User: The target is an acyltransferase from a Gammaproteobacteria bacterium.

Target sequence: MLGVTGESMHVETRQSNQDAILKLLSAAQNQVAIISRHLDPTIFNNAKFIDHASEFIRRTKASNIRILVHDTDLIVKNNHRILTLSQRVSSKIQIRTICNDYTQFNQSYLIADSTGYIHNLKSDLYDAEVNFNDPDKSKEMMETFKNIWELSQQEAEVRRLCI

Starting nanobody, numbered sequentially along the chain: QVQLVESGGGLVQAGGSLRLSCAASGIKPHANITAWYRQDPGKQRALVARILPFDITKYDDSVKGRFTISRDNAKNTVHLQMNSLKPEDTAVYYCNAYEARSRTGYWGQGTQVTVSS

Folding the sequences together gives this model.
Amino acid sequence: MLGVTGESMHVETRQSNQDAILKLLSAAQNQVAIISRHLDPTIFNNAKFIDHASEFIRRTKASNIRILVHDTDLIVKNNHRILTLSQRVSSKIQIRTICNDYTQFNQSYLIADSTGYIHNLKSDLYDAEVNFNDPDKSKEMMETFKNIWELSQQEAEVRRLCI
Amino acid sequence: QVQLVESGGGLVQAGGSLRLSCAASGIKPHANITAWYRQDPGKQRALVARILPFDITKYDDSVKGRFTISRDNAKNTVHLQMNSLKPEDTAVYYCNAYEARSRTGYWGQGTQVTVSS
């Protein structure tokens, strides 16, 4: 149960990663933050994830999903369903390319509010640490995400000014 | 109120080592860019090393392999381990933090490093 201090868990399969992600989305109220290299289609480009994301963004007035990815071109070329959803509800789901300083960063995260998270140490593997109730670490991770989110916006602003 | 306080500078013989520390208050190093800069007389401050959120590090080419930037989240400190020091490393070293959400940079007062031949 979210809101009760829990233990860190290890998961290592596609299915257990998706089950953890869906549970985090189901419990989230206001903020979901995602760092992913290319939004692995087997987890994020399917009906279960899209349905849970759609339910989440309607849960409160403040509910939003912010996504940092390395490869937005691949998401567009593959017609990823999250892109379609974000275009319909752009104030609620936002996708940004992570700033260039992170080109060598090879970890993935999903953070729910200041409550829980899933963390993949290598983005091409399903080995992940999950905690459904670690408020201190989740808050730290969310603060960290928000700064990278803003750095990524600042980099995009600079590129727009160049010809 | 953000404050950055450097320590660990001093005089050392060439080939020696120093460890600089930067104690941060009012800002969290794990969530923000923190860095060490150096300033030579009459010149602008130049980047030496920086550490970004999620421990991404970047170094000036002249210090790669000799200097290591790190942080201690429990103590809210950032460190610069300076090994194999050369006379050219003589400068005032400044701790810097950049808070992206406020678009604000902060500086410490600096610490002198002097490397003798």
């Amino acid at each position: 149960m979210l809101g009760v201090t829990g233990e860190s868990m290890h998961v290592e399969t596609r299915q257990s990663n998706q089950d953890a992600i869906l549970k985090l989305l189901s419990a989230a109220q206001n903020q979901v933050a995602i760092i992913s290299r290319h939004l692995d289609p087997t987890i994020f480009n399917n009906a279960k994830f899209i349905d849970h994301a759609s339910e989440f963004i309607r849960r409160t007035k403040a509910s939003n999903i912010r996504i940092l990815v390395h490869d937005t071109d691949l998401i567009v070329k593959n017609n990823h369903r999250i892109l379609t959803l974000s275009q319909r509800v752009s104030s609620k789901i936002q996708i940004r390319t992570i700033c260039n300083d992170y080109t060598q960063f090879n970890q993935s995260y999903l953070i729910a509010d200041s409550t829980g998270y899933i963390h993949n140490l290598k983005s091409d593997l399903y080995d992940a640490e999950v905690n459904f109730n670690d408020p201190d670490k989740s808050k730290e991770m969310m603060e960290t995400f928000k700064n990278i989110w803003e750095l990524s916006q600042q980099e995009a602003e600079v590129r727009r000014l160049c010809i | 109120q953000v404050q950055l306080v450097e320590s660990g500078g001093g005089l050392v013989q060439a080939g020696g080592s120093l460890r600089l520390s930067c104690a941060a208050s009012g800002i969290k190093p794990h969530a923000n860019i923190t860095a060490w800069y150096r300033q030579d007389p009459g010149k602008q401050r130049a980047l030496v090393a920086r550490i970004l959120p999620f421990d991404i590090t970047k170094y000036d080419d002249s210090v790669k392999g000799r200097f290591t930037i790190s942080r201690d989240n429990a103590k809210n400190t950032v460190h610069l381990q300076m090994n194999s020091l050369k006379p050219e490393d003589t400068a005032v070293y400044y701790c810097n933090a950049y808070e992206a959400r406020s678009r604000t940079g902060y500086w410490g007062q600096g610490t002198q490093v002097t490397v003798s031949s």

Reply: Every structure and effect on binding here is computed rather than measured, reflecting how a model judges the interface.

User: Before I put H30Y, L52M, Y98N and R101N on the order sheet as one mutant, tell me: do they hurt binding?

Reply: Yes, predicted binding suffers badly. In the starting binder, His30 rests against target Glu140, Leu52 against target Asp101 and Tyr102, and Arg101 against target Lys146 and Asn147. Binder Tyr98 lies on target Leu151 and hydrogen-bonds to Gln154. The mutant has no reliable pose, so the damage cannot be traced to one swap. The starting design remains the parent, the best so far and the base for further swaps.

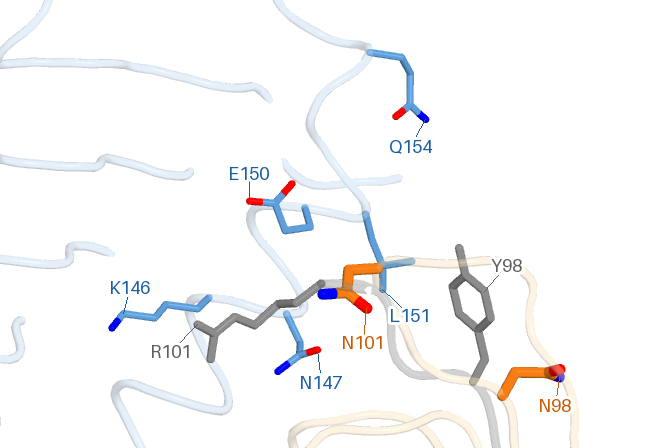
R101N and Y98N are shown near target Lys146, Asn147, Leu151 and Gln154, with old side chains gray, new ones orange and target residues blue. Dashes in these pictures mark polar contacts in a single prediction; the discussion ignores those that don't recur across predictions.

User: Tell me whether the mutant with R50K, L52F, F54K and Y98S gains or loses affinity.

Reply: It is predicted to lose a great deal, and the parent stays. Binder Arg50 forms a salt bridge with target Asp101, while binder Phe54 sits in a pocket of target Ile35, Phe105, Tyr109, Thr144 and Ile148. A charged lysine probably suits that largely nonpolar pocket poorly, though the mutant cannot be placed with confidence and carries three other swaps.

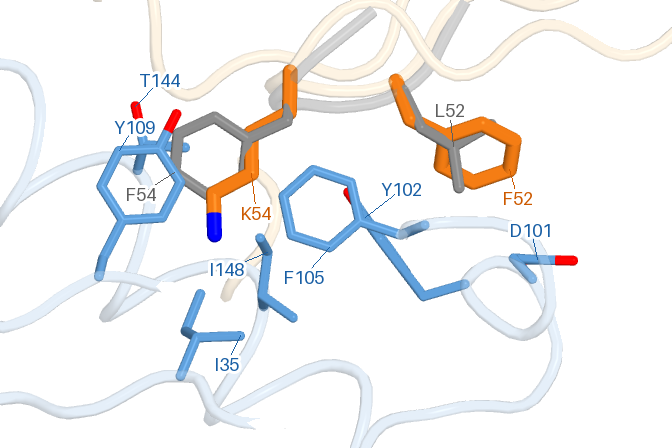
F54K and L52F are laid onto the parent's pose beside target Tyr102, Phe105, Tyr109 and Ile148.

User: What would you expect Y98T to do to the strength of binding, if anything?

Reply: I would expect it to weaken binding sharply, so the tyrosine stays. This CDR3 swap alone leaves no dependable pose. Threonine keeps a hydroxyl, but is probably too short both to cover target Leu151 and to reach Gln154 as the tyrosine does.

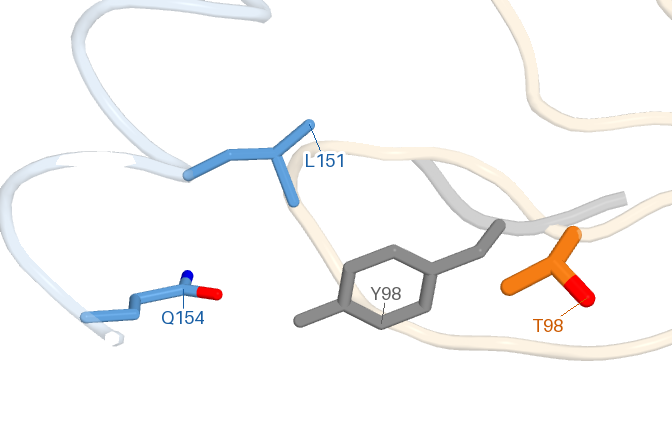
Y98T is shown with target Leu151 and Gln154.

User: Estimate whether combining R50E, L52T, R101S and R103E improves, impairs or maintains binding.

Reply: It likely impairs binding severely, by the prediction. In the parent, Arg50 pairs with target Asp101, and Arg103 with target Glu150 and Glu157. Turning both arginines into glutamates would set acid against acid. Repulsion is plausible, but with four swaps and no trustworthy pose it is only an inference. The parent is kept.

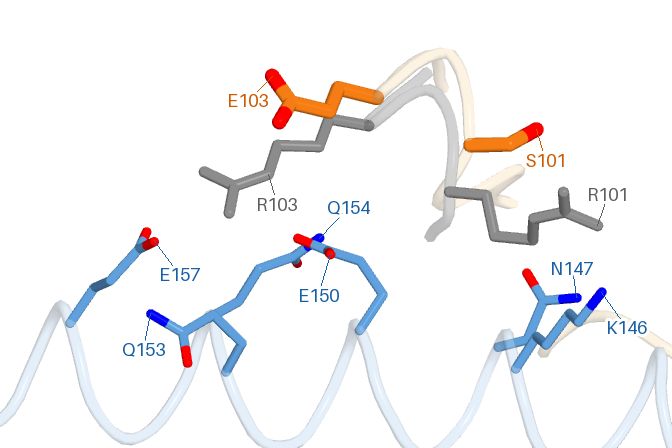
R103E and R101S are laid onto the parent's pose near target Lys146, Asn147, Glu150 and Glu157.

User: Evaluate F54L: better binder, worse binder or equivalent?

Reply: A better binder, as modelled. At this CDR2 position, leucine keeps phenylalanine's contacts with target Phe105, Tyr109, Thr144 and Ile148, gives up Ile35 and picks up Tyr102. The pocket apparently needs no aromatic ring, and a smaller, branched hydrophobic side chain may settle into it more easily. This mutant becomes the parent.

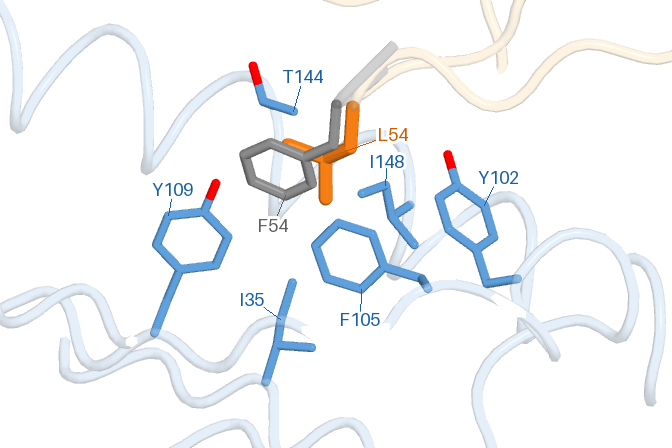
F54L is shown among target Ile35, Tyr102, Phe105, Tyr109, Thr144 and Ile148.

User: Would N32D, R50L, L52F and L54P together hurt the binder's grip?

Reply: Yes, the predicted grip is far weaker, and the parent stands. The binder takes a different pose. Its residue 52 leaves target Asp101 and Tyr102 for Ser54, Ile57, Arg58 and Val89, and its Pro54 only grazes target Arg58. Binder Leu50 meets target Arg88, while binder Asp32 loses a faint contact with target Asn147. Losing the leucine in the pocket may help unseat CDR2, though that swap is not isolated.

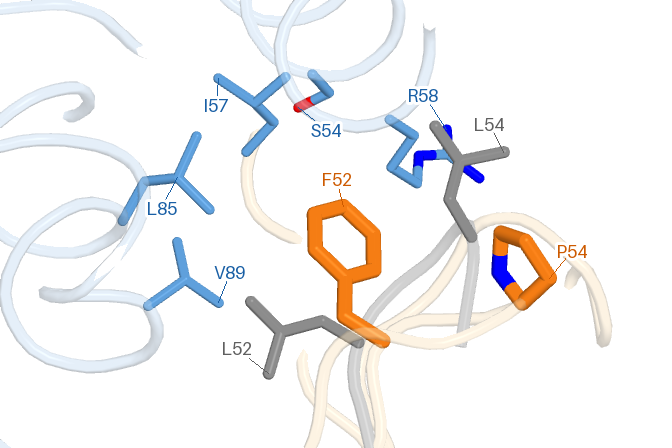
L54P and L52F are shown near target Ser54, Ile57, Arg58 and Val89, with the parent laid onto the new pose.

User: Before I order I33V, L54D, I56L and R101K together, do they hurt binding?

Reply: Yes, computed binding suffers greatly, so none is kept. The parent's Ile33 touches target Leu151, and its Ile56 touches target Tyr102 and Phe105, but the mutant finds no convincing placement. Three swaps are conservative, which makes L54D the natural suspect, since burying a carboxylate strips away its water at considerable cost.

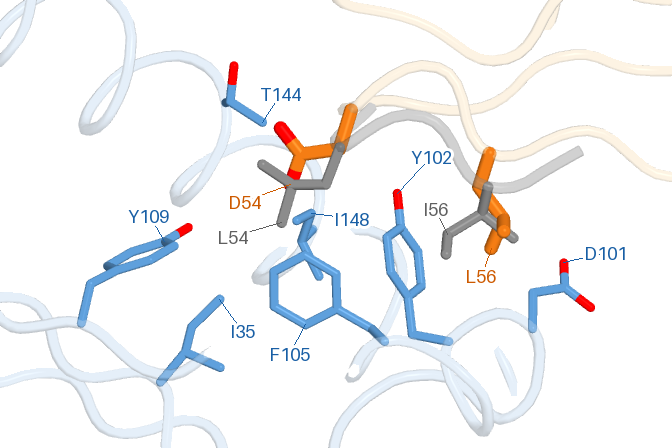
L54D and I56L are shown with target Tyr102, Phe105, Tyr109 and Ile148.

User: Does the mutant with I33T, R50V, L52D and Y98R gain or lose affinity?

Reply: It loses heavily in predicted affinity, leaving the parent in place. Its pose is uncertain, so only the old contacts offer clues. Binder Asp52 would face target Asp101, a like charge, and the swaps at binder Ile33 and Tyr98 would put more polar side chains beside target Leu151. Either could contribute.

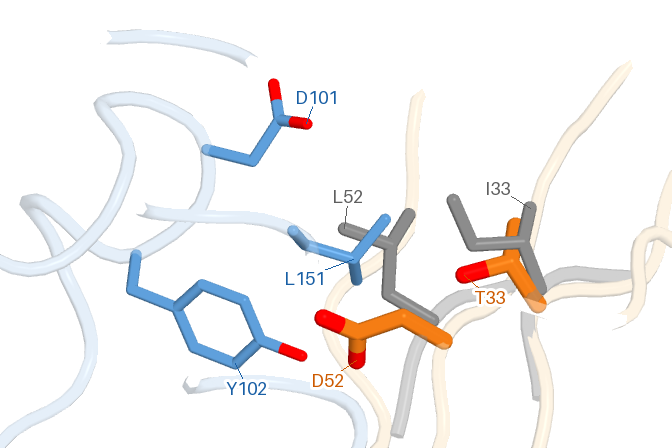
L52D and I33T are laid onto the parent's pose beside target Asp101, Tyr102 and Leu151.

User: What do you expect Y98Q to do to binding, if anything?

Reply: I expect it to weaken binding, so the parent keeps Tyr98. Glutamine can form hydrogen bonds, yet holds neither target Gln154 nor Leu151. Nearby, binder Ala100 and Arg103 lose target Glu150, and target Asn147 touches binder Ala100 in place of Arg101. Together with Y98T, this suggests that the ring both supplies contact and helps position CDR3.

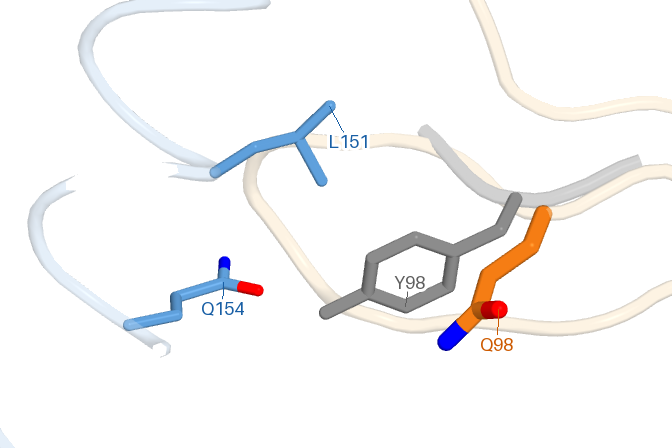
Y98Q is shown with target Leu151 and Gln154.

User: Estimate whether A31I, I33A, P53L and R103M together improve, impair or maintain binding.

Reply: They likely impair it greatly, according to the model. Binder Ala33 no longer reaches target Leu151, and binder Met103 cannot make arginine's salt bridges to target Glu150 and Glu157. CDR1 also loses the backbone hydrogen bond from position 31 to target Asn147, and its contacts with target Glu140 and Glu143. Binder Leu53 keeps the backbone bond to target Tyr102 and touches more residues than proline does, apparently without compensating. The parent is unchanged.

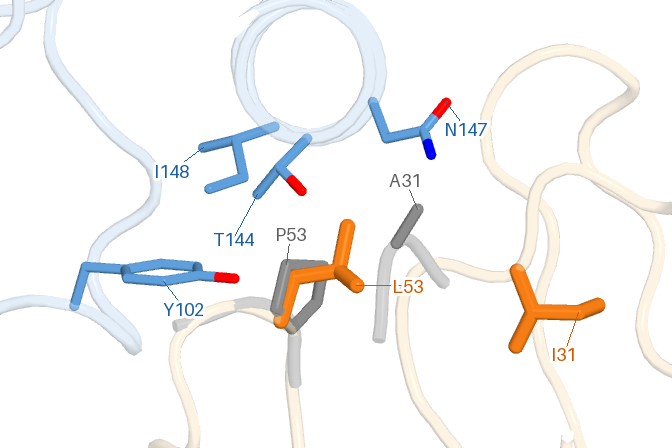
P53L and A31I are shown with target Tyr102, Thr144, Asn147 and Ile148.

User: Evaluate I33V, L52S, R101S and R103H together: better, worse or equivalent?

Reply: A much worse binder in the prediction, so the parent stays. Binder Val33 still meets target Leu151, but the serines give up most of the packing, at position 52 against target Asp101 and Tyr102, and at position 101 against target Lys146 and Asn147. Binder His103 hydrogen-bonds to target Gln154 but forfeits both salt bridges. New CDR1 hydrogen bonds to target Glu143 and Asn147 seem insufficient to offset this.

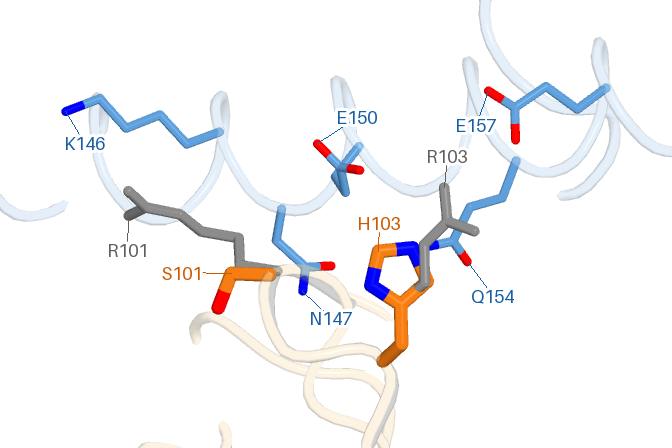
R103H and R101S are shown with target Lys146, Asn147, Glu150, Gln154 and Glu157.

User: Would the mutant with R50N, L52W, A100L and R103Y hurt the grip on the target?

Reply: Yes, the modelled grip weakens drastically, and the parent is retained. The pose slides, bringing binder Trp52 against target Asp101, Leu151 and Cys162. Binder Leu100 also touches target Leu151, but binder Ile33 and Tyr98 lose it. The hydrogen bonds from binder positions 98 and 100 to target Gln154 disappear, as do the salt bridges from position 103. The added bulk may push the loops out of register.

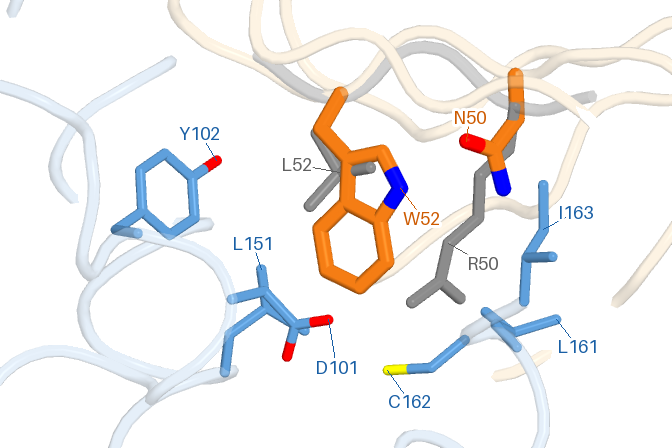
L52W and R50N are shown with target Asp101, Leu151, Leu161 and Cys162.

User: Before H30S, I56P, A100P and R101Q go on the order sheet together, do they hurt binding?

Reply: No, they are actually predicted to help. Binder Arg101 sits close to the like-charged target Lys146, whereas neutral Gln101 keeps the packing and hydrogen-bonds to target Glu143 and Asn147. Binder Ser30 hydrogen-bonds to target Glu140. The binder's prolines may stiffen their loops, with Pro56 against target Asp101 and Tyr102, and Pro100 against target Asn147 and Leu151. Some contacts go, including the salt bridge from binder Lys28 to target Glu143. Relief of repulsion is plausible, but no single swap can claim the gain. All four pass into the new parent.

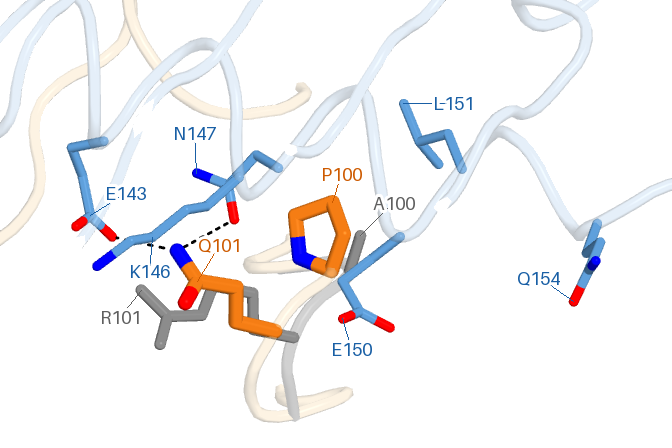
R101Q and A100P are shown with target Glu143, Lys146, Asn147 and Leu151.

User: Tell me whether the mutant with A31V, I33V, E99V and G105N gains or loses affinity.

Reply: It gains predicted affinity. Binder Val31 keeps alanine's contact with target Thr144 and backbone bond to Asn147, and also reaches Glu140. Binder Val33 stays on target Leu151, while binder Val99 merely brushes target Asn147 and binder Asn105 makes no lasting contact. Elsewhere, binder Lys28 pairs with target Glu140, and binder Tyr98 and the Pro100 backbone gain hydrogen bonds to target Gln154. The loops may seat more snugly, though the credit belongs to the set. This mutant is now the parent.

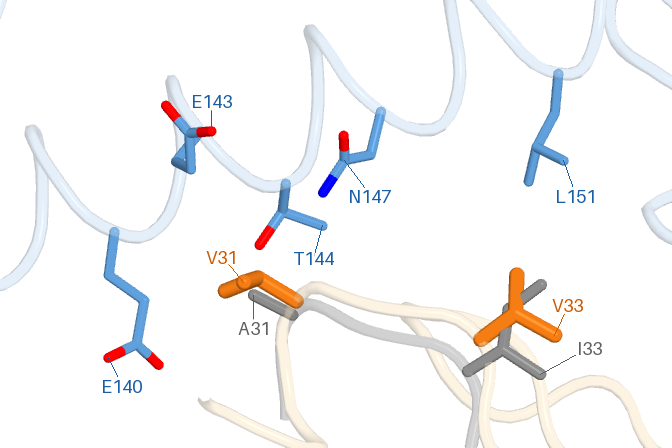
A31V and I33V are shown with target Glu140, Thr144, Asn147 and Leu151.

User: What would you expect from V31I, L52D, L54S and P100N together?

Reply: I would expect far weaker binding, so the parent stays. No reliable pose emerges. Judging by the old contacts, binder Asp52 would face target Asp101, binder Ser54 would leave the pocket underfilled, and binder Asn100 would replace a nonpolar ring on target Leu151. Their effects cannot be separated.

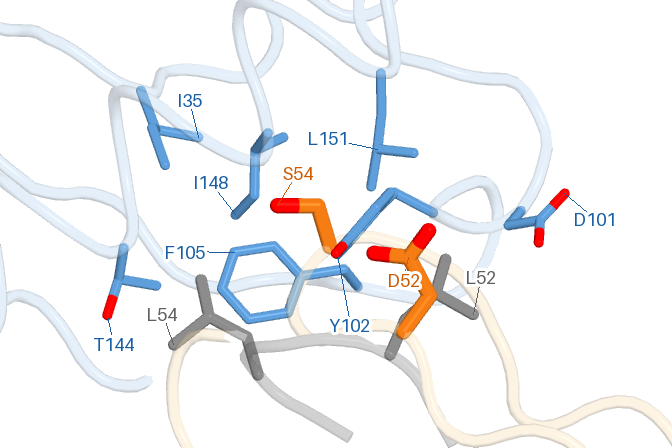
L54S and L52D are laid onto the parent's pose near target Asp101, Tyr102, Phe105 and Ile148.

User: Estimate whether S30L improves, impairs or maintains binding.

Reply: It likely impairs it severely, as computed, and the parent keeps Ser30. That serine now only skims target Glu140 and Thr144, yet leucine leaves the binder without a credible pose. The contacts do not explain so large a drop. Since histidine and serine are both accommodated, this spot beside an acidic residue may prefer a modestly sized polar side chain.

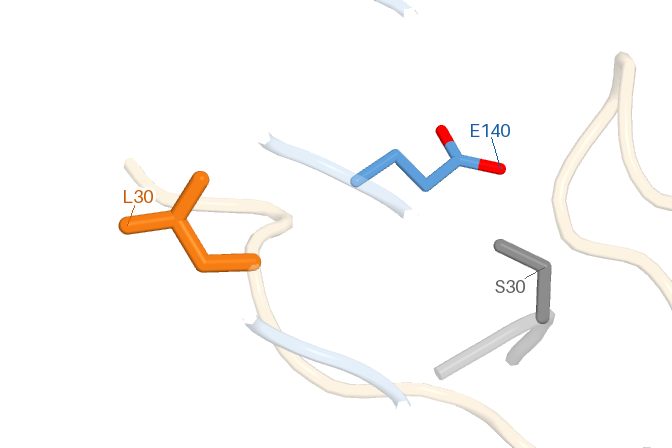
S30L is laid onto the parent's pose beside target Glu140.

User: Evaluate K28I, V31T, T34M and T57I together: better, worse or equivalent?

Reply: About equivalent in predicted binding, so the parent is kept. Binder Ile28 loses the salt bridge to target Glu140, but binder Ser30 gains a hydrogen bond there, perhaps compensating. Binder Thr31 keeps target Thr144 and the backbone bond to Asn147, trading Glu140 for Glu143. Binder positions 34 and 57 make no consistent target contact before or after.

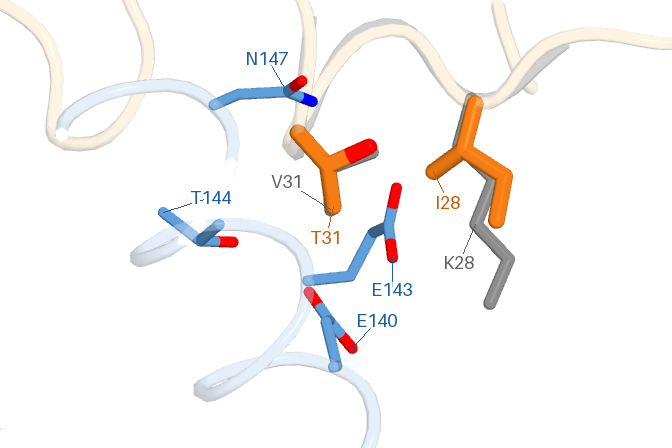
V31T and K28I are shown with target Glu140, Glu143, Thr144 and Asn147.

User: Which design is best overall?

Reply: The current parent, which carries H30S, A31V, I33V, F54L, I56P, E99V, A100P, R101Q and G105N. It is predicted to bind far better than the start, with a confidently modelled interface.

Its sequence: QVQLVESGGGLVQAGGSLRLSCAASGIKPSVNVTAWYRQDPGKQRALVARILPLDPTKYDDSVKGRFTISRDNAKNTVHLQMNSLKPEDTAVYYCNAYVPQSRTNYWGQGTQVTVSS

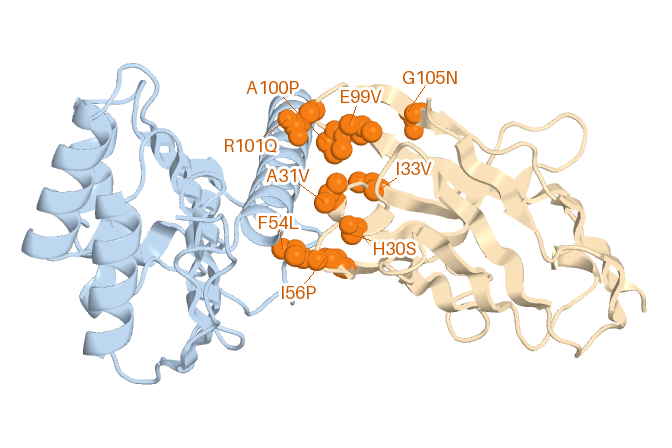
The whole final complex is shown with the target pale blue, the binder pale orange and side chains that differ from the start as orange spheres.

User: What does this target want from a binder?

Reply: In CDR2, the predictions favor a hydrophobic residue at position 54, leucine over phenylalanine, against target Phe105, Tyr109, Thr144 and Ile148. Binder Leu52 and Pro56 cover target Asp101 and Tyr102, supported by a backbone hydrogen bond from binder Pro53 and, less consistently, a salt bridge from binder Arg50.

In CDR3, they favor Tyr98 for reaching target Gln154, compact Pro100 on target Leu151, neutral, hydrogen-bonding Gln101 beside target Lys146 and Asn147, and positive Arg103 facing target Glu157. In CDR1, they favor small, polar Ser30 and modest nonpolar side chains, with Val31 on target Thr144 and Val33 on target Leu151.

Single swaps support only the preferences at binder positions 30, 54 and 98, and argue against leucine at 30 or replacing Tyr98. More tentatively, the combined swaps argue against polar residues or proline at 54, acidic, tiny or bulky aromatic residues at 52, and removing the positive charge at 103.